The target is a DUF2267 domain-containing protein from Methylocystaceae, or possibly one domain of it.

Target sequence: MTFDETVQLSNQWLNELMLAVDWEDKHRAYRLLRATLHALRDRLTAHEAAQFGAQLPMLIRGFYYDGWHMTDRAPAERTKSAFLGHVEAAFKQDPNADTEALVREVFKLLTHRLSAGQITDVKHMLPPEVRVLWPLESGEEASAV

The starting design was a 90-residue minibinder: LLVIIIILALIRKALRQIRRVLADSAQQFRQYLRRQRRRRGSRRSRYDRRRDAAEYARQVLEQAAYTIRIVLRMLRRKIRRLLREAREAA

Computed backbone of the complex, before any changes:
């Protein structure tokens, strides 16, 4: 993959997110994606975080790893409110944000851009309370209908 | 009357977003073709290159279609909210 191709792919992810949350500020969308990926990363083991990171486009993987302290081993709290609080704290320059709705849109983006197997794997690595923020699987929707 | 003006503005915005999605898709395909010209010294046949290009174009169009559905869903949601708010104000 060329440098131009990885830049283009990363822009496609951000543009899709911007449309989904109805924003025109790419930097704001970048901050949301970064904050959500950091909160996700910090609830995985080092092996799991590396496994998930390998699935991301190169530039997005870069900021996914940014500021990561692997040796600081207090695991992040596993509740939904703690997860959303982590995202909100990293995103606090943007008051009035509905953090849960925004995180749900990031998880929709991930579900669209990554394979079904990759999404199943990362969902099983995450706490059950965080897992509920992800969109329903196709099979789950079929059974609910 | 004011509701109609707002709806037309929302539709105009959605059309601009769709045009941008299509322009980005066209640029993506042009970049692919430039990269394939650099690889012309490979052992692959013209038939294989044409088939690979068609498959890539299909993937780009499927991605664009998905993104356009996001735009249309957001437009529908905004119009429904606007009409609900207008009804409640009456």
């Amino acid at each position: 993959m060329t440098f131009d191709e990885t830049v283009q792919l990363s822009n496609q992810w951000l543009n899709e997110l911007m449309l989904a949350v109805d924003w025109e500020d790419k930097h704001r969308a970048y901050r949301l994606l970064r904050a959500t990926l950091h909160a996700l990363r910090d609830r995985l083991t080092a092996h799991e975080a590396a496994q998930f990171g390998a699935q991301l486009p190169m530039l997005i993987r870069g900021f996914y790893y940014d500021g990561w302290h692997m040796t600081d081993r207090a695991p992040a709290e596993r509740t939904k409110s703690a997860f959303l609080g982590h995202v909100e704290a990293a995103f606090k320059q943007d008051p009035n944000a509905d953090t849960e709705a925004l995180v749900r849109e990031v998880f929709k983006l991930l579900t669209h851009r990554l394979s079904a197997g990759q999404i199943t794997d990362v969902k099983h690595m995450l706490p059950p309370e965080v897992r509920v923020l992800w969109p329903l699987e196709s099979g789950e929707e079929a059974s609910a209908v | 009357l004011l509701v109609i003006i707002i709806i037309l503005a929302l539709i105009r915005k959605a059309l601009r977003q769709i045009r941008r999605v299509l322009a980005d898709s066209a640029q993506q395909f042009r970049q692919y073709l430039r990269r394939q010209r650099r690889r012309r010294g490979s052992r692959r046949s013209r038939y294989d290159r044409r088939r690979d290009a068609a498959e890539y174009a299909r993937q780009v169009l499927e991605q664009a279609a998905y993104t356009i559905r996001i735009v249309l869903r957001m437009l529908r949601r905004k119009i429904r909210r606007l009409l609900r708010e207008a009804r409640e104000a009456a």

The site was mostly helical. Polar Glu5, Gln8, Gln12 and Glu16 led to nonpolar Leu19 and Ala20, then to a loop bearing acidic Asp22 and Glu24, with Glu105, Lys108, His112 and Arg113 alongside. All structures and outcomes here were computed, and none has been measured.

The first variant, D24H/Y66H, replaced the binder's Asp24, which grazed target Asn15, and Tyr66, which lay against target Glu16 and His112. The predicted interface was far less stable than the starting one. No reliable placement emerged, so neither histidine's contacts could be read, though the smaller ring at 66 may have covered less surface.

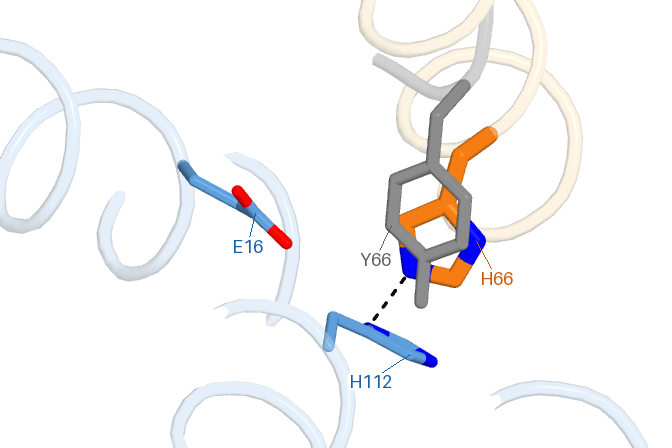
Y66H beside target Glu16 and His112, with the old side chain gray, the new one orange and target residues blue. The close-ups each come from a single predicted structure, whose polar contacts are dashed; the discussion ignores those that don't recur across predictions.

In K13H/I70Y, the binder gave up Lys13, salt-bridged to target Asp22 and Glu24, and Ile70, nestled against target Glu16, Leu19 and Ala20. This variant was predicted to bind far less tightly than the running best, still the starting design. Its position was uncertain. Histidine is mostly uncharged and tyrosine is bulky, so lost attraction or crowding could have been responsible.

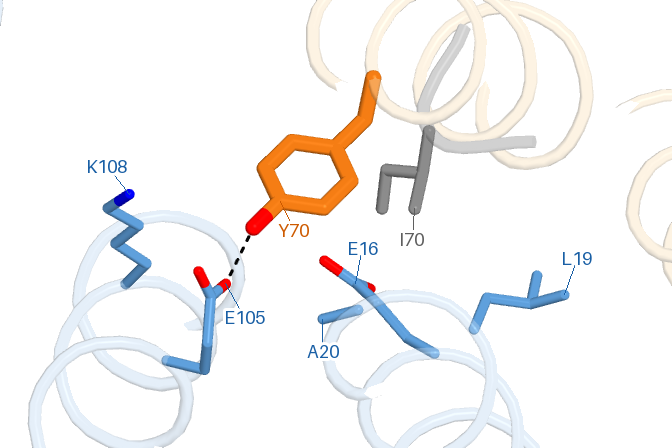
I70Y with target Glu16, Leu19 and Ala20.

Q27N/R35K changed the binder's Gln27, which had no consistent partner, and Arg35, which leaned on target Glu5 and paired with its charge. The binder was expected to attach about as firmly as before, and the swaps were not kept. Asn27 brushed target Gln8, while Lys35 preserved the salt bridge, suggesting that either positive side chain could serve.

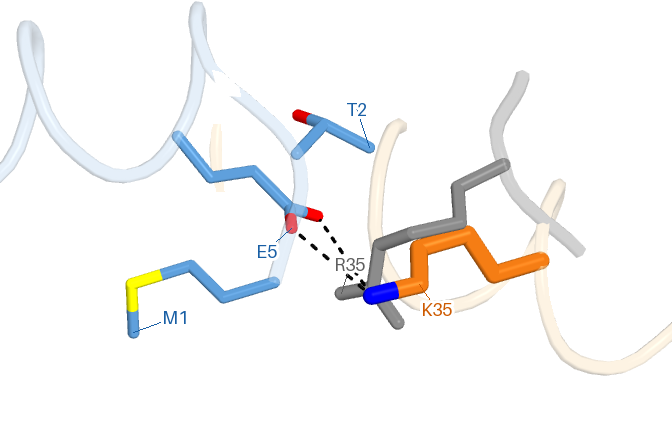
R35K near target Met1, Thr2 and Glu5.

Q63W/Y66Q altered the binder's Gln63, in light contact with target Arg113, and Tyr66, the ring against Glu16 and His112. It was a far weaker predicted binder than the running best. The model could not settle on a complex, leaving added bulk at 63 and the missing ring at 66 as possible causes.

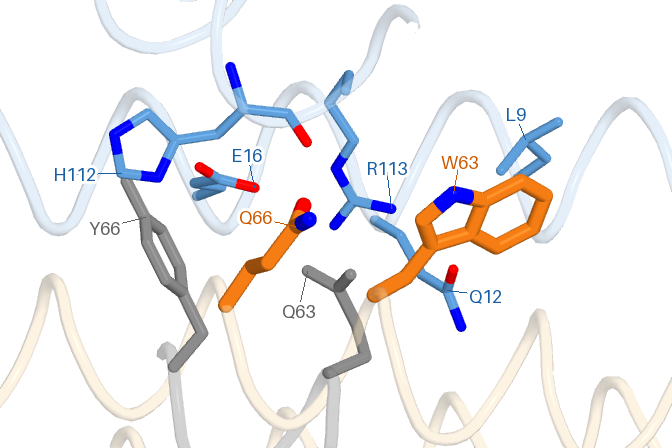
Q63W/Y66Q among target Gln12, Glu16, His112 and Arg113.

K13L/Y66F replaced the binder's Lys13, partner to the acidic loop, and again Tyr66. The running best remained the better predicted binder by far, and the variant had no dependable binding geometry. Phenylalanine lacks only tyrosine's hydroxyl, so suspicion fell on the lost charge at 13, although the swaps were not separated.

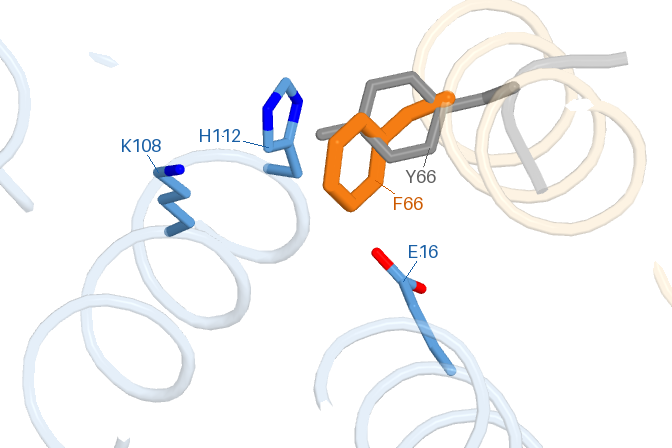
Y66F with target Glu16, Lys108 and His112.

R35P/K78R exchanged the binder's Arg35 and Lys78, salt-bridged to target Glu5 and Asp22 respectively. The pair was predicted to be highly detrimental to binding, and no trustworthy arrangement was found. Proline may have disrupted the binder's first helix, but arginine could also have contributed.

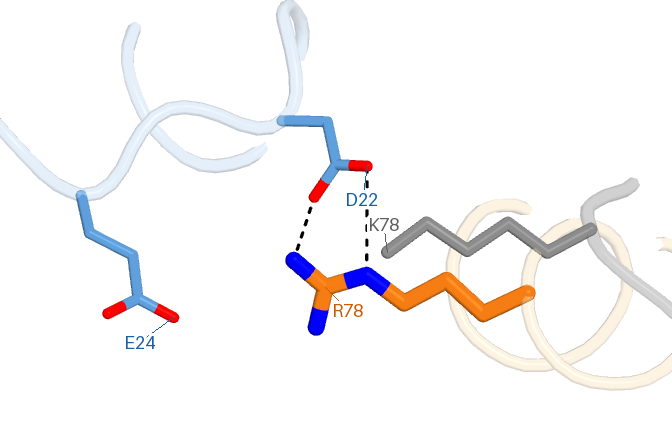
K78R beside target Asp22 and Glu24.

K13L/Y66K revisited the binder's Lys13, by target Asp22 and Glu24, and Tyr66, by Glu16 and His112. The modelled interface was much less stable, and its geometry was again unresolved. Any attraction between the new lysine and target Glu16 apparently could not offset losing the ring and the charge at 13.

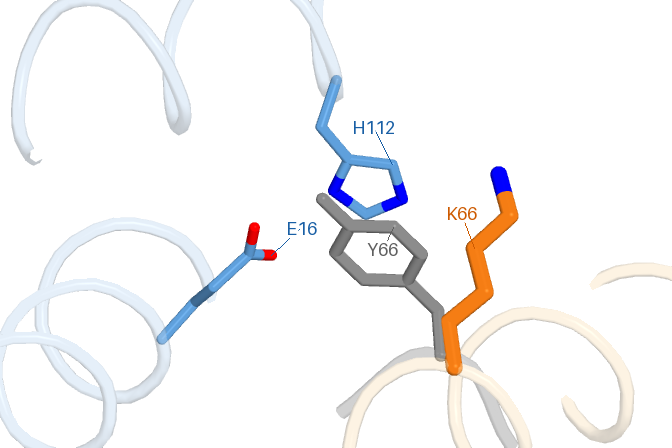
Y66K by target Glu16 and His112, with the variant laid onto the earlier design's pose.

R37A/M74V changed the binder's Arg37, which had no regular target contact, and Met74, which rested on target Asp22. This variant was predicted to bind more tightly and became the running best. Ala37 stayed clear of the target, while Val74 met both Ala20 and Asp22. Compact valine may have fitted the end of the target's helix better, though an indirect effect of R37A was possible.

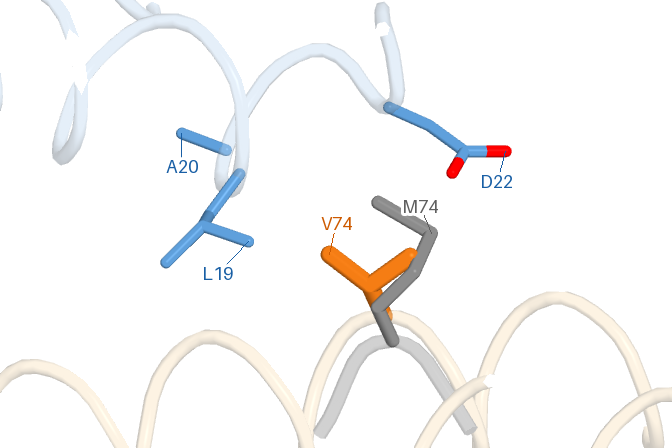
M74V next to target Leu19, Ala20 and Asp22.

On this new background, R77K/K78Y replaced the binder's Arg77, which skimmed target Glu105, and Lys78, which now lay along Asp22 as well as pairing with it. The binder was expected to attach far less firmly. Lys77 found no steady partner, and Tyr78 touched and hydrogen-bonded to Asp22, probably a poor substitute for a salt bridge. Elsewhere, binder Lys13, Gln31 and Val74 lost their links to target Glu24, Gln8 and Asp22 respectively.

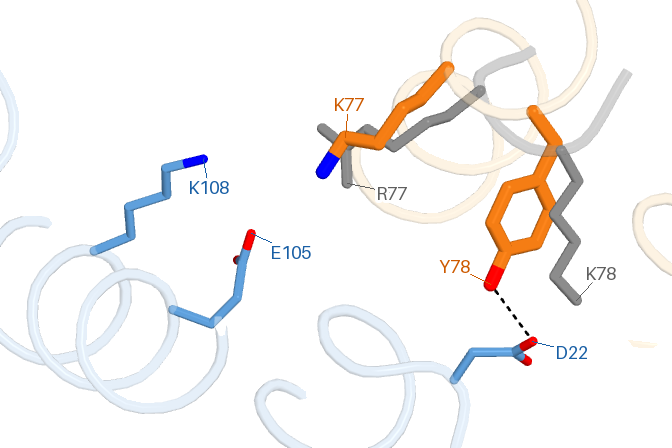
R77K/K78Y with target Asp22, Glu105 and Lys108.

R35Q/Q63N changed the binder's Arg35, paired with target Glu5, and Gln63, now hydrogen-bonded to target Glu16. It was about as effective a predicted binder as the running best, which stayed in place. Gln35 still touched Glu5, and Asn63 hydrogen-bonded to target His112 instead. The salt bridge at 35 therefore seemed dispensable, at least in this combination.

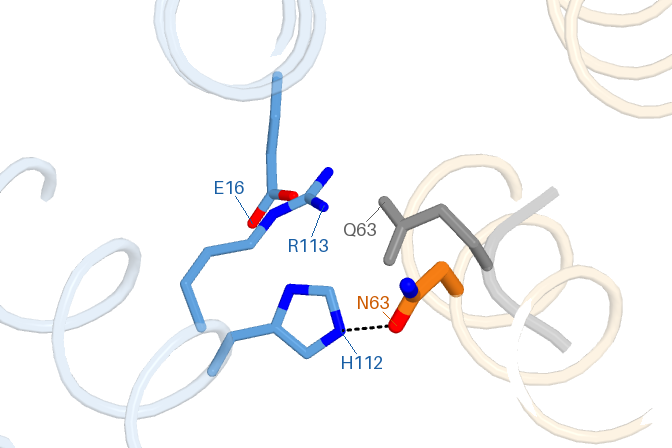
Q63N among target Glu16, His112 and Arg113.

Q28A/V74M removed the binder's Gln28, hydrogen-bonded to target Gln12, and Val74, seated against Ala20 and Asp22. The running best was predicted to remain the better binder. Ala28 hardly reached target Gln8 and Gln12, Met74 touched only Asp22, and binder Lys78 lost its close fit against Asp22. Thinner contact at either position could explain the decline.

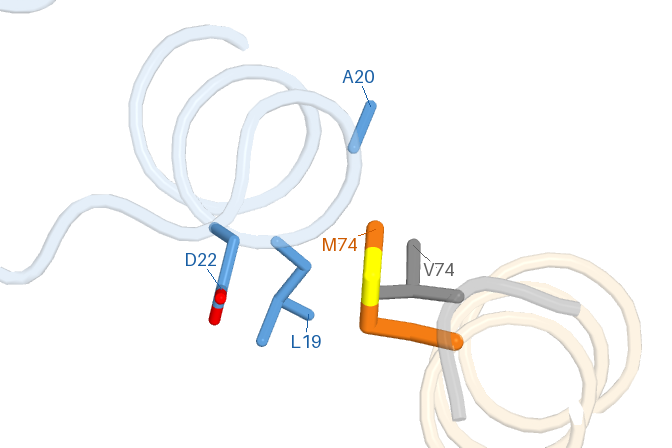
V74M beside target Leu19, Ala20 and Asp22.

Y56F/K78R altered the binder's Tyr56, which had no lasting target contact, and Lys78, the partner of Asp22. The swaps were predicted to harm binding severely. Phe56 remained out of contact, and Arg78 kept the salt bridge without lying snugly against Asp22. Lysine's shape may have mattered, but the contacts did not fully explain so large a drop.

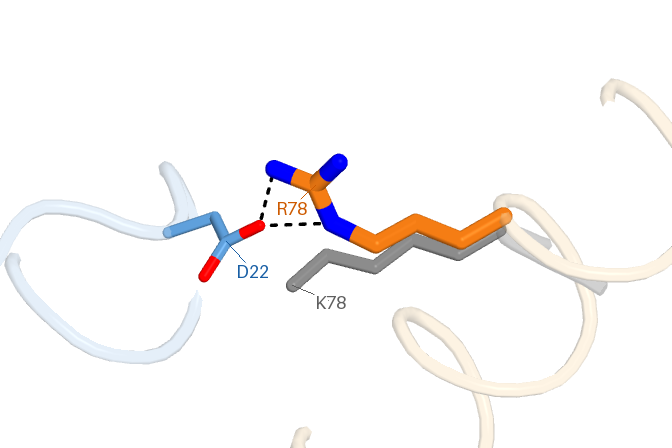
K78R with target Asp22.

Q63E/Y66N replaced the binder's Gln63 and Tyr66, which both met target Glu16, the tyrosine also covering His112. The computed interface was far less stable. Glu63 paired with target Arg113, and Asn66 touched and hydrogen-bonded to His112, but neither held Glu16. Binder Lys13, Gln17 and Gln31 also lost contacts with target Glu24, Leu19 and Gln8 respectively, suggesting that the new polar bonds came with a poorer overall fit.

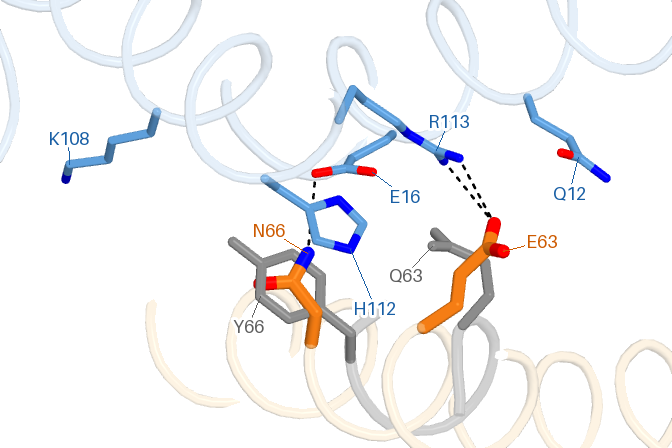
Q63E/Y66N with target Glu16, His112 and Arg113.

R35M/V71A changed the binder's Arg35, at target Glu5, and Val71, which pressed on target Leu19. This variant was expected to bind less tightly than the running best. Met35 only grazed Glu5, Ala71 fell short of Leu19, and binder Gln31 lost its hydrogen bond to target Gln8. Since an uncharged residue at 35 had been tolerated earlier, the missing hydrophobic contact was a plausible cause.

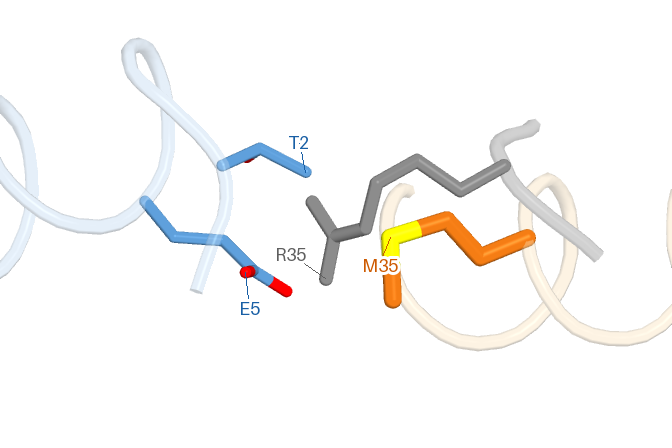
R35M near target Thr2 and Glu5.

Q28S/Q63Y exchanged the binder's Gln28 and Gln63, hydrogen-bonded to target Gln12 and Glu16 respectively. The binder was predicted to attach much less firmly. Ser28 bonded to target Gln8, while Tyr63 lay against Gln12 and Arg113 and bonded to the Gln12 backbone. Binder Thr67 gained contact with target Leu19, but binder Lys13 lost Glu24, Gln31 lost Gln8, and Arg35 sat less closely on Glu5. The large ring may have shifted the binder.

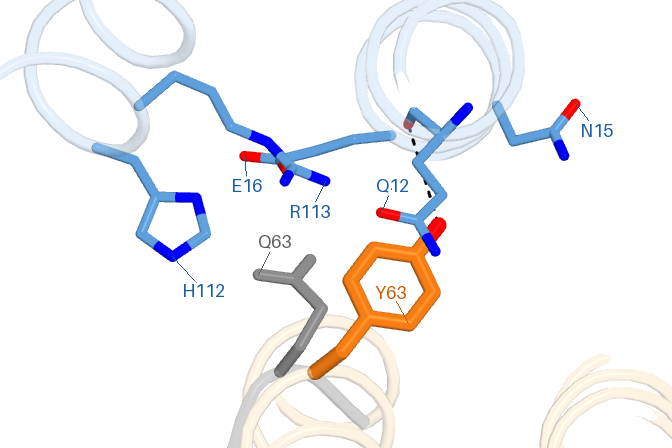
Q63Y among target Gln12, Glu16 and Arg113.

L8R/Q28I replaced the binder's Leu8, which had no stable target contact, and Gln28, the hydrogen-bond partner of Gln12. It was a stronger predicted binder and became the running best. Arg8 stayed off the target, while Ile28 settled against Gln8 and Gln12, although binder Gln31 lost its bond to Gln8. Isoleucine probably covered the glutamines' carbon stems, as alanine and serine could not, but a contribution from L8R was not excluded.

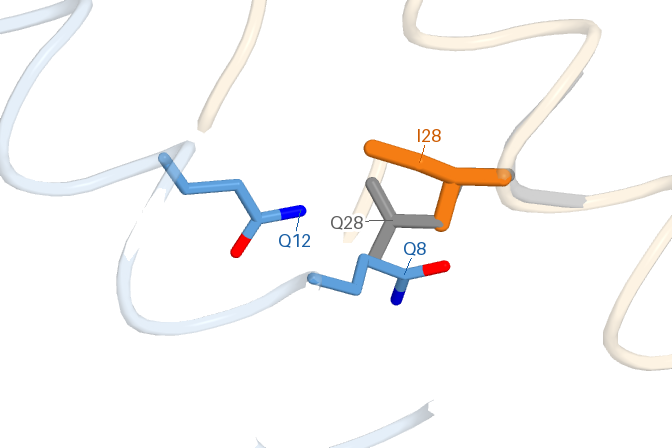
Q28I with target Gln8 and Gln12.

The overall best design carried L8R/Q28I/R37A/M74V. It had a confidently modelled interface and was predicted to bind far better than the start.

Final sequence: LLVIIIIRALIRKALRQIRRVLADSAQIFRQYLRRQARRRGSRRSRYDRRRDAAEYARQVLEQAAYTIRIVLRVLRRKIRRLLREAREAA

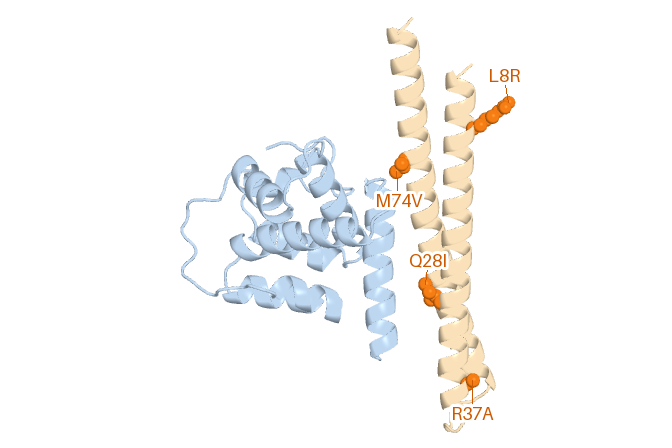
The final complex, with the target pale blue, the binder pale orange and side chains that differ from the start as orange spheres.

Because swaps came in pairs, preferences at single positions remain inferences. The predictions favor a close-fitting centre, with binder Ile70, Val71 and Val74 covering target Leu19, Ala20 and their neighbours, Gln17 also touching Leu19, and Tyr66 lying across target Glu16 and His112. They favor lysines at binder positions 13 and 78 facing target Glu24 and Asp22, and a branched hydrophobic residue at 28 against target Gln8 and Gln12. Position 63 suited a neutral amide, and 35 accepted arginine, lysine or glutamine beside target Glu5. Binder Arg73 paired with target Glu105 despite the like charge of nearby Lys108, but was never varied.

The predictions argue against replacing Lys13, Tyr66 or Lys78, even with similar residues, and against large rings at 63 or 70, very small side chains at 28 or 71, and proline within a helix.